Scientist: What is the target?

Colleague: It is a protein from Pseudonocardiaceae annotated as polyketide cyclase / dehydrase and lipid transport, and our sequence may be just one domain of it.

Scientist: And the site?

Colleague: It centres on a β-strand with neighbouring loops and helices. All the structures and binding outcomes we discuss are computed predictions, not measurements.

Scientist: Here is the target sequence: MHEPPHPDQRVAAPDPQEDEDRTDELLQVIGGGLLAVAPAGWRRIDLRATVASTVHDLTLTVVMEDGTTPVFAPPPQVTSAAVELRQLMYQPGLGTWFSMRYTMDPPSQFHVSFNFEHDPLWDPPIPASVFAQDLDAFPRDDEHVPAWLRARLAGAREAAPQPPAPGTAPAAPHTAAQGAWQEDVNR

And here is the starting design, a 63-residue minibinder: MSELARIQTEKFTRILRRRYPDGTLEQREIYEPHPDEDRLMLRVLLIVRNSRGEVVSIVELNF

Folding the sequences together gives this model.
């Protein structure tokens, strides 16, 4: 937690753990599940996932050669793989991604992008407390907390000042000491 | 997004390659922020090509 994580550091340090292999496996589970759902005549598969804490929203759209764009329920194994992938991709100090877009072109080429910075634009909006829980589980250094996220967390504190802050302070360990939600140093 | 912002993010590129016995090539392109910028924004592309040189996967990390 004390050193800033970088993508190079994770990739360039192949300890005996098989994190790279597990990442590849999860990406293959996603691709395989998407291919299994796509009807004959598909031209592009587009999976969009937003995840925070225990909340997730996945949208699976298939662009057909005839120009139609049916929407499908994502297979359960795709959802599970995305959630596990998010946990695996946590980098101390940088957090984990807010949204993922996984697209496929025939026959099975894929392009996946992970967003660690931008507002994923939850629709419908999710409670600010979910973002707080997520940041507590996947801590970030202050310089890596995006402004949109900081604003959502600040709004939650102003909207719900009901809990007596002092009586519950024992459950607020390093938050008060850091002035923000820098829970990184404690785990 | 302005052209200047894109040029600044493209100034620092590292390319790492790993070749597998079956002819698969894994290429990692690392785009670092401009030294004048105050943020630690990174983009990493992980590109896999088969033995025929065709792109089979792209993994993009946007920090």
């Amino acid at each position: 937690m004390h050193e800033p994580p970088h993508p190079d550091q994770r990739v360039a340090a192949p300890d005996p753990q098989e994190d790279e292999d597990r990442t590849d496996e999860l990406l293959q589970v996603i691709g395989g599940g998407l291919l299994a759902v796509a009807p004959a005549g598909w031209r592009r598969i587009d999976l969009r996932a937003t995840v925070a804490s225990t909340v997730h929203d996945l949208t699976l759209t298939v662009v057909m050669e005839d120009g139609t764009t049916p929407v499908f329920a994502p297979p359960p194994q795709v959802t599970s793989a995305a959630v596990e992938l998010r946990q695996l991709m946590y980098q101390p100090g940088l957090g984990t991604w807010f949204s993922m877009r996984y697209t496929m072109d025939p026959p099975s080429q894929f392009h996946v992008s992970f967003n660690f910075e931008h507002d994923p634009l939850w629709d419908p909006p999710i409670p600010a407390s979910v973002f707080a829980q997520d940041l507590d589980a996947f801590p970030r250094d202050d310089e890596h907390v995006p402004a949109w996220l900081r604003a959502r967390l600040a709004g939650a504190r102003e909207a719900a000042p009901q809990p007596p802050a002092p009586g519950t302070a024992p459950a607020a360990p390093h938050t008060a000491a850091q002035g923000a939600w820098q829970e990184d140093v404690n785990r | 997004m302005s052209e200047l912002a894109r040029i600044q993010t493209e100034k620092f590129t590292r390319i790492l390659r790993r070749r597998y016995p079956d002819g698969t090539l894994e290429q990692r392109e690392i785009y670092e922020p401009h030294p004048d910028e105050d943020r630690l924004m990174l983009r990493v592309l992980l590109i896999v090509r088969n033995s025929r040189g065709e792109v089979v996967s792209i993994v993009e990390l946007n920090f």

How do they meet?

Colleague: The binder's third strand, Val56 to Phe63, runs along the target's strand, making backbone hydrogen bonds to Phe110, Val112, Phe114 and Phe116.

Scientist: The first round changes the binder by Arg14→Tyr + Leu61→Val + Phe63→Leu. Arg14, in the helix, has no stable contact. Leu61 rests on the target's Phe114 and Phe116, and Phe63 on its Gln91, Leu94 and Phe116. What happens?

Colleague: The variant ranks far lower, with no reliable pose. Shrinking two hydrophobic side chains may leave the target's aromatic patch poorly covered, but no change is tested alone.

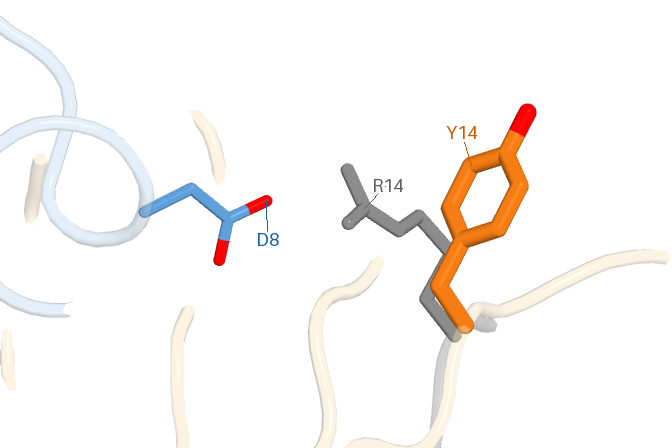
Arg14→Tyr is laid onto the earlier pose near the target's Asp8, with the old side chain gray, the new one orange and target residues blue. Each close-up shows one of several predicted models, with close polar atoms joined by dashes; the description keeps to bonds found in a majority of the models.

Scientist: What about Gln8→Met, at a helix position with no lasting target contact?

Colleague: Predicted affinity is higher, and this becomes the parent sequence. Met8 makes no lasting contact either, but the pose shifts. The binder's His34 now hydrogen bonds to the target's Glu117, and its Glu37 to the backbone of Ala147, though Glu37 also nears the like-charged Glu117. Any benefit seems indirect.

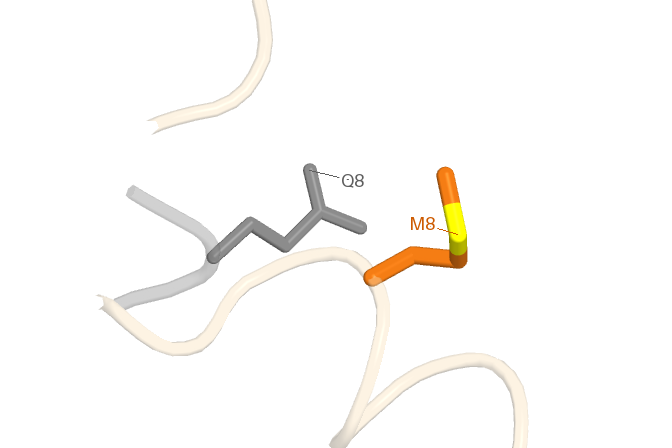
Gln8→Met is shown with the old binder laid onto the new pose and no target residue close enough to draw.

Scientist: Next is Ile58→Met. Ile58 pairs its backbone with the target's Phe110 and Val112 and leans on His111.

Colleague: That ranks lower. Methionine keeps the same contacts, so they don't explain the drop.

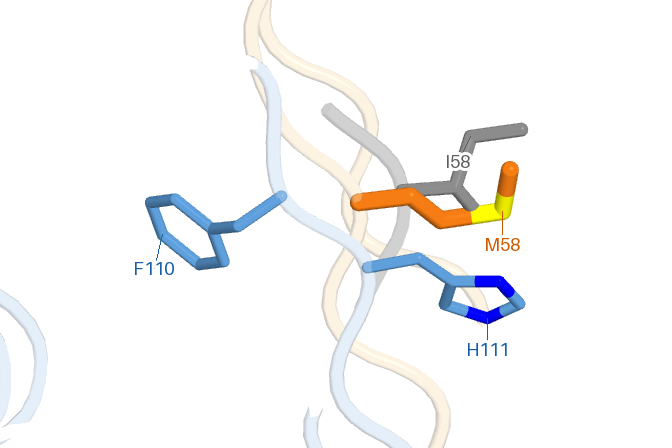
Ile58→Met appears by the target's Phe110 and His111, with the old binder laid onto the new pose.

Scientist: And Phe63→Tyr? In the parent sequence, that ring lies against the target's Phe116.

Colleague: Predicted affinity is far lower, and no dependable pose emerges. Tyrosine adds only a hydroxyl, so this spot may lack the room or a partner for a polar tip.

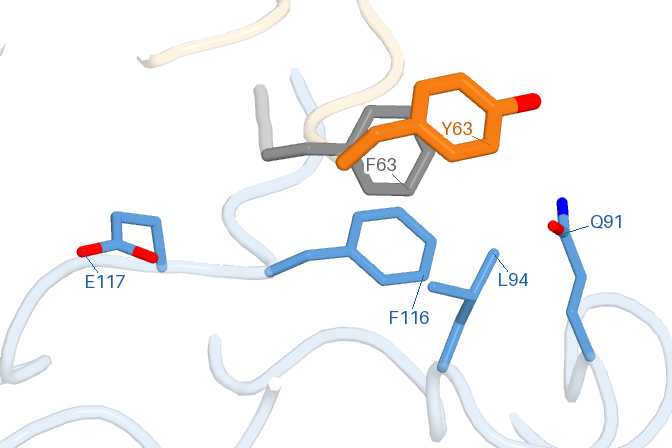
Phe63→Tyr is laid onto the earlier pose among the target's Gln91, Leu94, Phe116 and Glu117.

Scientist: Met41, on the binder's second strand, just grazes the target's His118. What does Met41→Gln do?

Colleague: The ranking hardly moves, so Met41 stays. The pose shifts and glutamine hydrogen bonds to His118, perhaps gaining no more than it gives up in bonds to water.

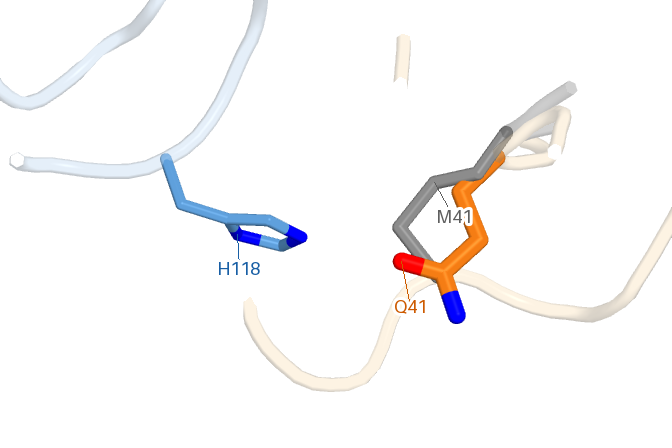
Met41→Gln is shown beside the target's His118.

Scientist: Now take Met41→Lys + Val56→Ile + Ile58→Thr. Met41 brushes the target's His118, Val56 pairs with Phe110, and Ile58 pairs with Phe110 and Val112 while touching His111.

Colleague: Together they rank lower. The strand contacts survive, and Lys41 lies against the target's Glu117. In a shifted pose, the binder's Arg18 and Arg28 reach the target's Gly179 and Trp181, but His34 and Glu37 lose their hydrogen bonds. That may be a poor trade, though no single change can be blamed.

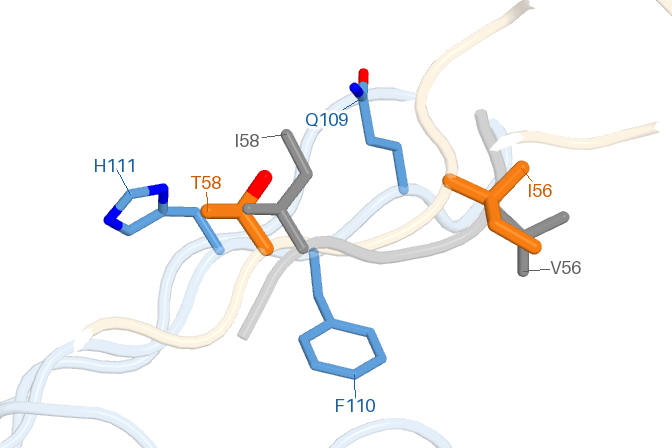
Ile58→Thr and Val56→Ile appear by the target's Gln109, Phe110 and His111, with the old binder laid onto the new pose.

Scientist: How about Val55→Thr? This loop residue has a backbone hydrogen bond to the target's Gln109.

Colleague: Predicted affinity is about level, and the change isn't kept. Threonine only skims Gln109, and the binder's Glu37 loses its bond to the target's Ala147, suggesting that neither bond matters much.

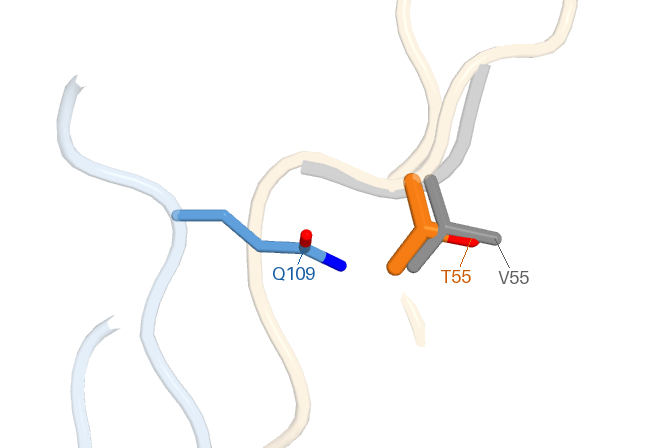
Val55→Thr is drawn near the target's Gln109, with the old binder laid onto the new pose.

Scientist: Then comes Arg39→Gln + Ile58→Thr + Glu60→Lys. Arg39, in a loop, forms a salt bridge with the target's Glu117, and Ile58 sits in the paired strand against His111. Glu60 hydrogen bonds to His111, touches Ser113 and pairs with Val112 and Phe114.

Colleague: This ranks far lower and has no trustworthy pose. Removing the salt bridge or reversing the charge at position 60 could each be costly, but this round can't separate the changes.

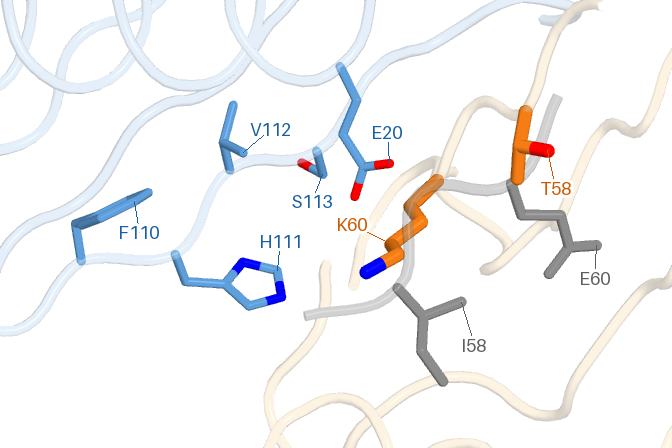
Glu60→Lys and Ile58→Thr are shown with the target's Glu20 and Phe110 through Ser113.

Scientist: What of Val56→Arg + Glu60→Tyr + Phe63→Leu? Val56 pairs with the target's Phe110, Glu60 bonds to His111 from the paired strand, and Phe63 covers Phe116.

Colleague: Predicted affinity is much lower, with no convincing pose. Both variants carrying Leu63 fare this way, which hints that the ring matters, although each has other changes.

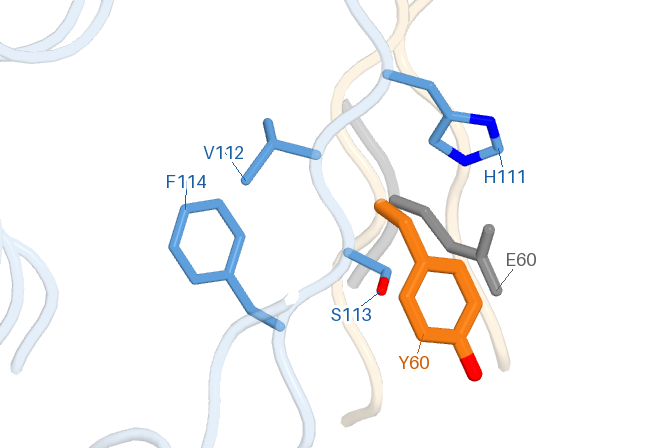
Glu60→Tyr is laid onto the earlier pose beside the target's His111 through Phe114.

Scientist: And Glu60→Arg alone, replacing the side chain that meets the target's His111 and Ser113?

Colleague: It ranks far lower, and the pose can't be placed with confidence. A positive charge may be unwelcome beside His111, which would also fit the lysine variant.

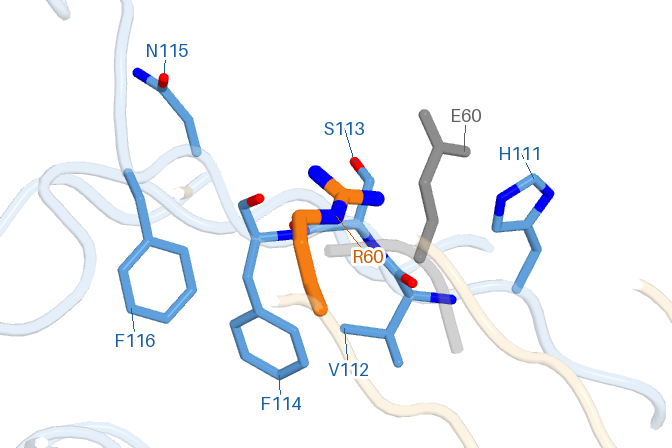
Glu60→Arg is laid onto the earlier pose along the target's His111 through Phe116.

Scientist: Consider Asp36→Glu + Ser57→Met + Ile58→Thr. Asp36 is a loop residue without a stable contact, Ser57 touches the target's Phe110, and Ile58 is still paired in the strand against His111.

Colleague: Predicted affinity is far higher, making this the new parent sequence. The three positions keep their partners, or lack of them, but the pose is different, with the binder's helix lying on the target. The binder's Leu4 and Met8 meet the target's Gln91 and Phe116, and its Phe12 meets Thr23, Met89 and Phe114. Its Lys11, Arg14, Arg18 and Arg19 form salt bridges with an acidic target helix.

Scientist: Which change is responsible?

Colleague: None is isolated. Methionine could cover the target's Phe110 better than serine does, while Thr58 also occurs in two lower-ranking variants. The broad helix contact plausibly explains the gain, but the local contacts don't explain the new pose.

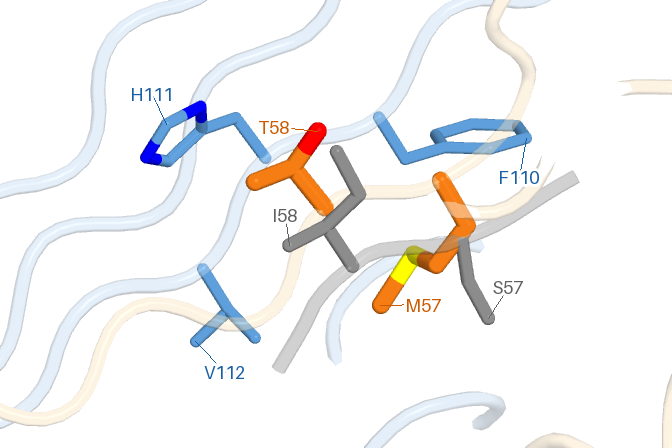
Ile58→Thr and Ser57→Met are shown with the target's Phe110, His111 and Val112.

Scientist: Next is Lys11→Ile + Glu60→Asp + Asn62→Pro. Lys11 bridges to the target's Asp19 and hydrogen bonds to Thr23. Glu60 meets His111 and Ser113, and Asn62 pairs its backbone with Phe114 and Phe116.

Colleague: The design ranks far lower. Asp60 keeps those contacts, but Ile11 merely touches the target's Glu20, and Pro62 rests on Phe114 without pairing. The pose shifts. Despite some new contacts elsewhere, the binder's Leu61 and Phe63 leave the target's Phe116, and Arg18 loses its bridge to Asp21. Proline has no backbone NH to donate, so it is the likeliest cause, though untested alone.

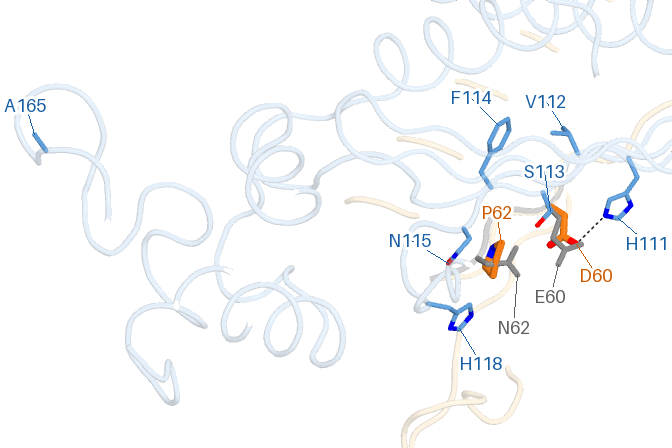
Glu60→Asp and Asn62→Pro appear with the target's His111 through Asn115, His118 and Ala165.

Scientist: What about Glu60→Trp, at that same position bonded to the target's His111 and touching Ser113?

Colleague: Predicted affinity is essentially unchanged, so Glu60 stays. Tryptophan keeps the backbone pairing and lies against the target's Ser113 and Asp184. As the pose shifts, the binder's Thr58 bonds to His111 and Asn62 to Ser113, possibly compensating for the lost hydrogen bond. This parent, at least, needs no acid here.

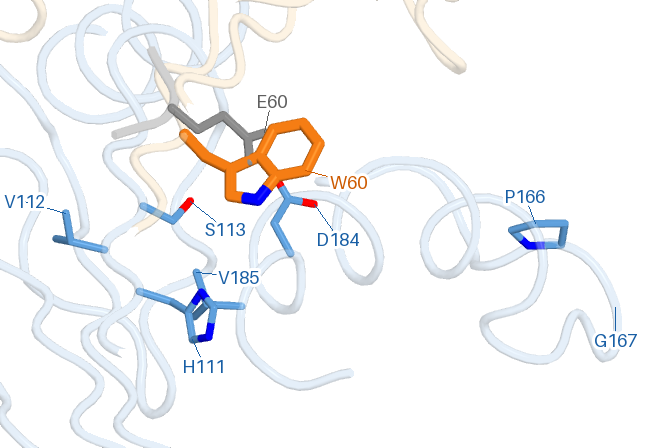
Glu60→Trp is shown among target residues including His111, Ser113 and Asp184.

Scientist: The binder's Arg19 bridges to the target's Asp24 and hydrogen bonds to Gln28. How does Arg19→Glu fare?

Colleague: It ranks about the same and isn't adopted. Glutamate keeps a bond to Gln28 but puts like charge near Asp24. Water may screen the charges enough that this bridge counts for little.

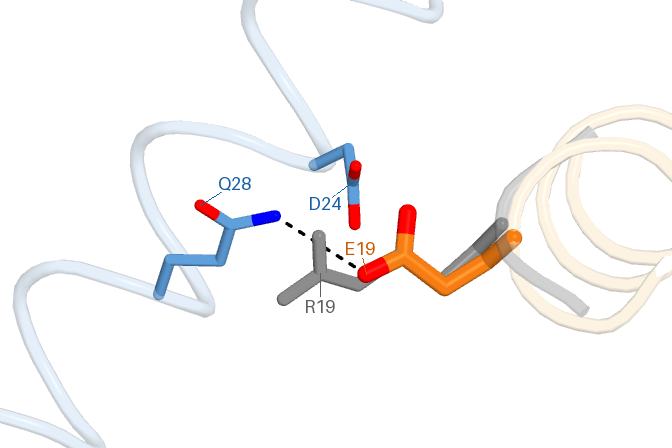
Arg19→Glu is drawn with the target's Asp24 and Gln28.

Scientist: And Glu3→Asp + Arg39→Thr + Val56→Glu? Glu3, in the helix, touches the target's Leu94, Arg39 now only brushes Glu117 and His118, and Val56 pairs with Phe110.

Colleague: Predicted affinity holds steady, and the parent sequence stands. Asp3 scarcely reaches Leu94, Thr39 has no stable contact, and Glu56 keeps the backbone bond. These side chains appear peripheral in this pose.

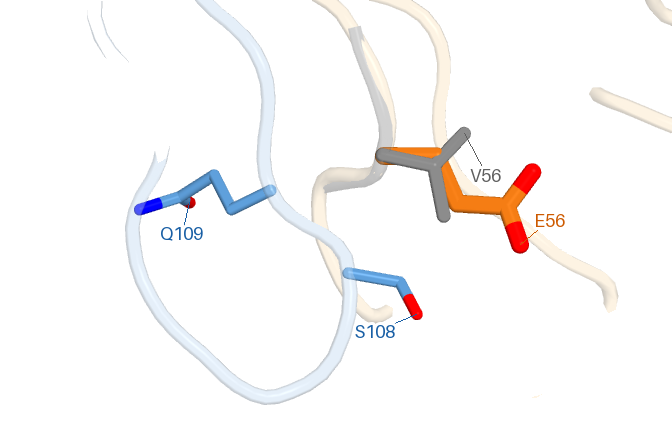
Val56→Glu is shown near the target's Ser108 and Gln109.

Scientist: Now Lys11→Leu + Arg14→Met + Thr58→His. Lys11 engages the target's Asp19 and Thr23, Arg14 bridges to Glu20, and Thr58 touches His111 from the paired strand.

Colleague: The ranking is much the same, so these aren't kept. Leu11 and Met14 both rest on the target's Glu20, and His58 preserves the strand contacts. The salt bridges at 11 and 14 go, as does that from Arg18 to the target's Asp21, so they seem dispensable, unless the new packing offsets their loss.

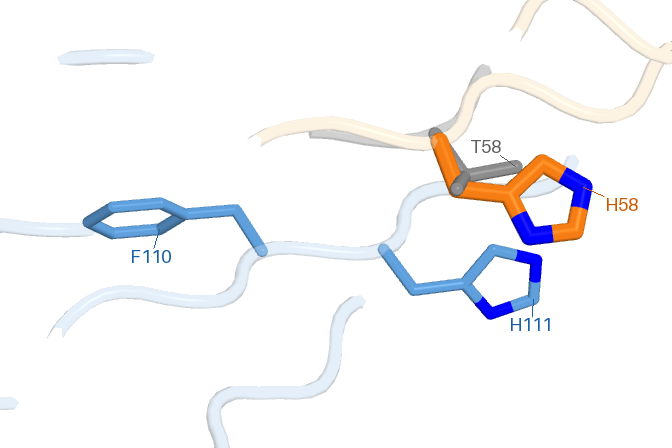
Thr58→His is shown beside the target's Phe110 and His111.

Scientist: Which design ranks highest overall?

Colleague: The one carrying Gln8→Met + Asp36→Glu + Ser57→Met + Ile58→Thr, whose predicted affinity is far higher than the start's and whose modelled interface is confident. Its sequence is: MSELARIMTEKFTRILRRRYPDGTLEQREIYEPHPEEDRLMLRVLLIVRNSRGEVVMTVELNF

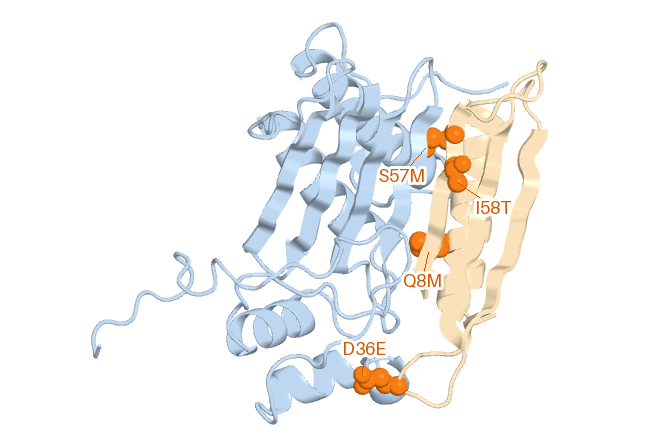
The whole final complex shows the target in pale blue and the binder in pale orange, with side chains that differ from the start as orange spheres.

Scientist: So what does this target want from a binder?

Colleague: The predictions favor an unbroken strand whose positions 56, 58, 60 and 62 pair with the backbone of the target's Phe110, Val112, Phe114 and Phe116. The best design covers those residues with hydrophobic side chains: Met57, Val59, Leu61 and Phe63. Its helix adds Leu4, Met8 and Phe12 around the target's Met89, Gln91, Phe114 and Phe116, though of these three only position 8 is varied.

The helix's salt bridges look negotiable, and binder positions 56, 58 and 60 accept some variety in the final pose. The predictions argue against tyrosine at 63, arginine at 60 and methionine at 58, each tested alone on an earlier parent. Less certainly, they disfavor leucine at 63, lysine at 60 and proline within the paired strand.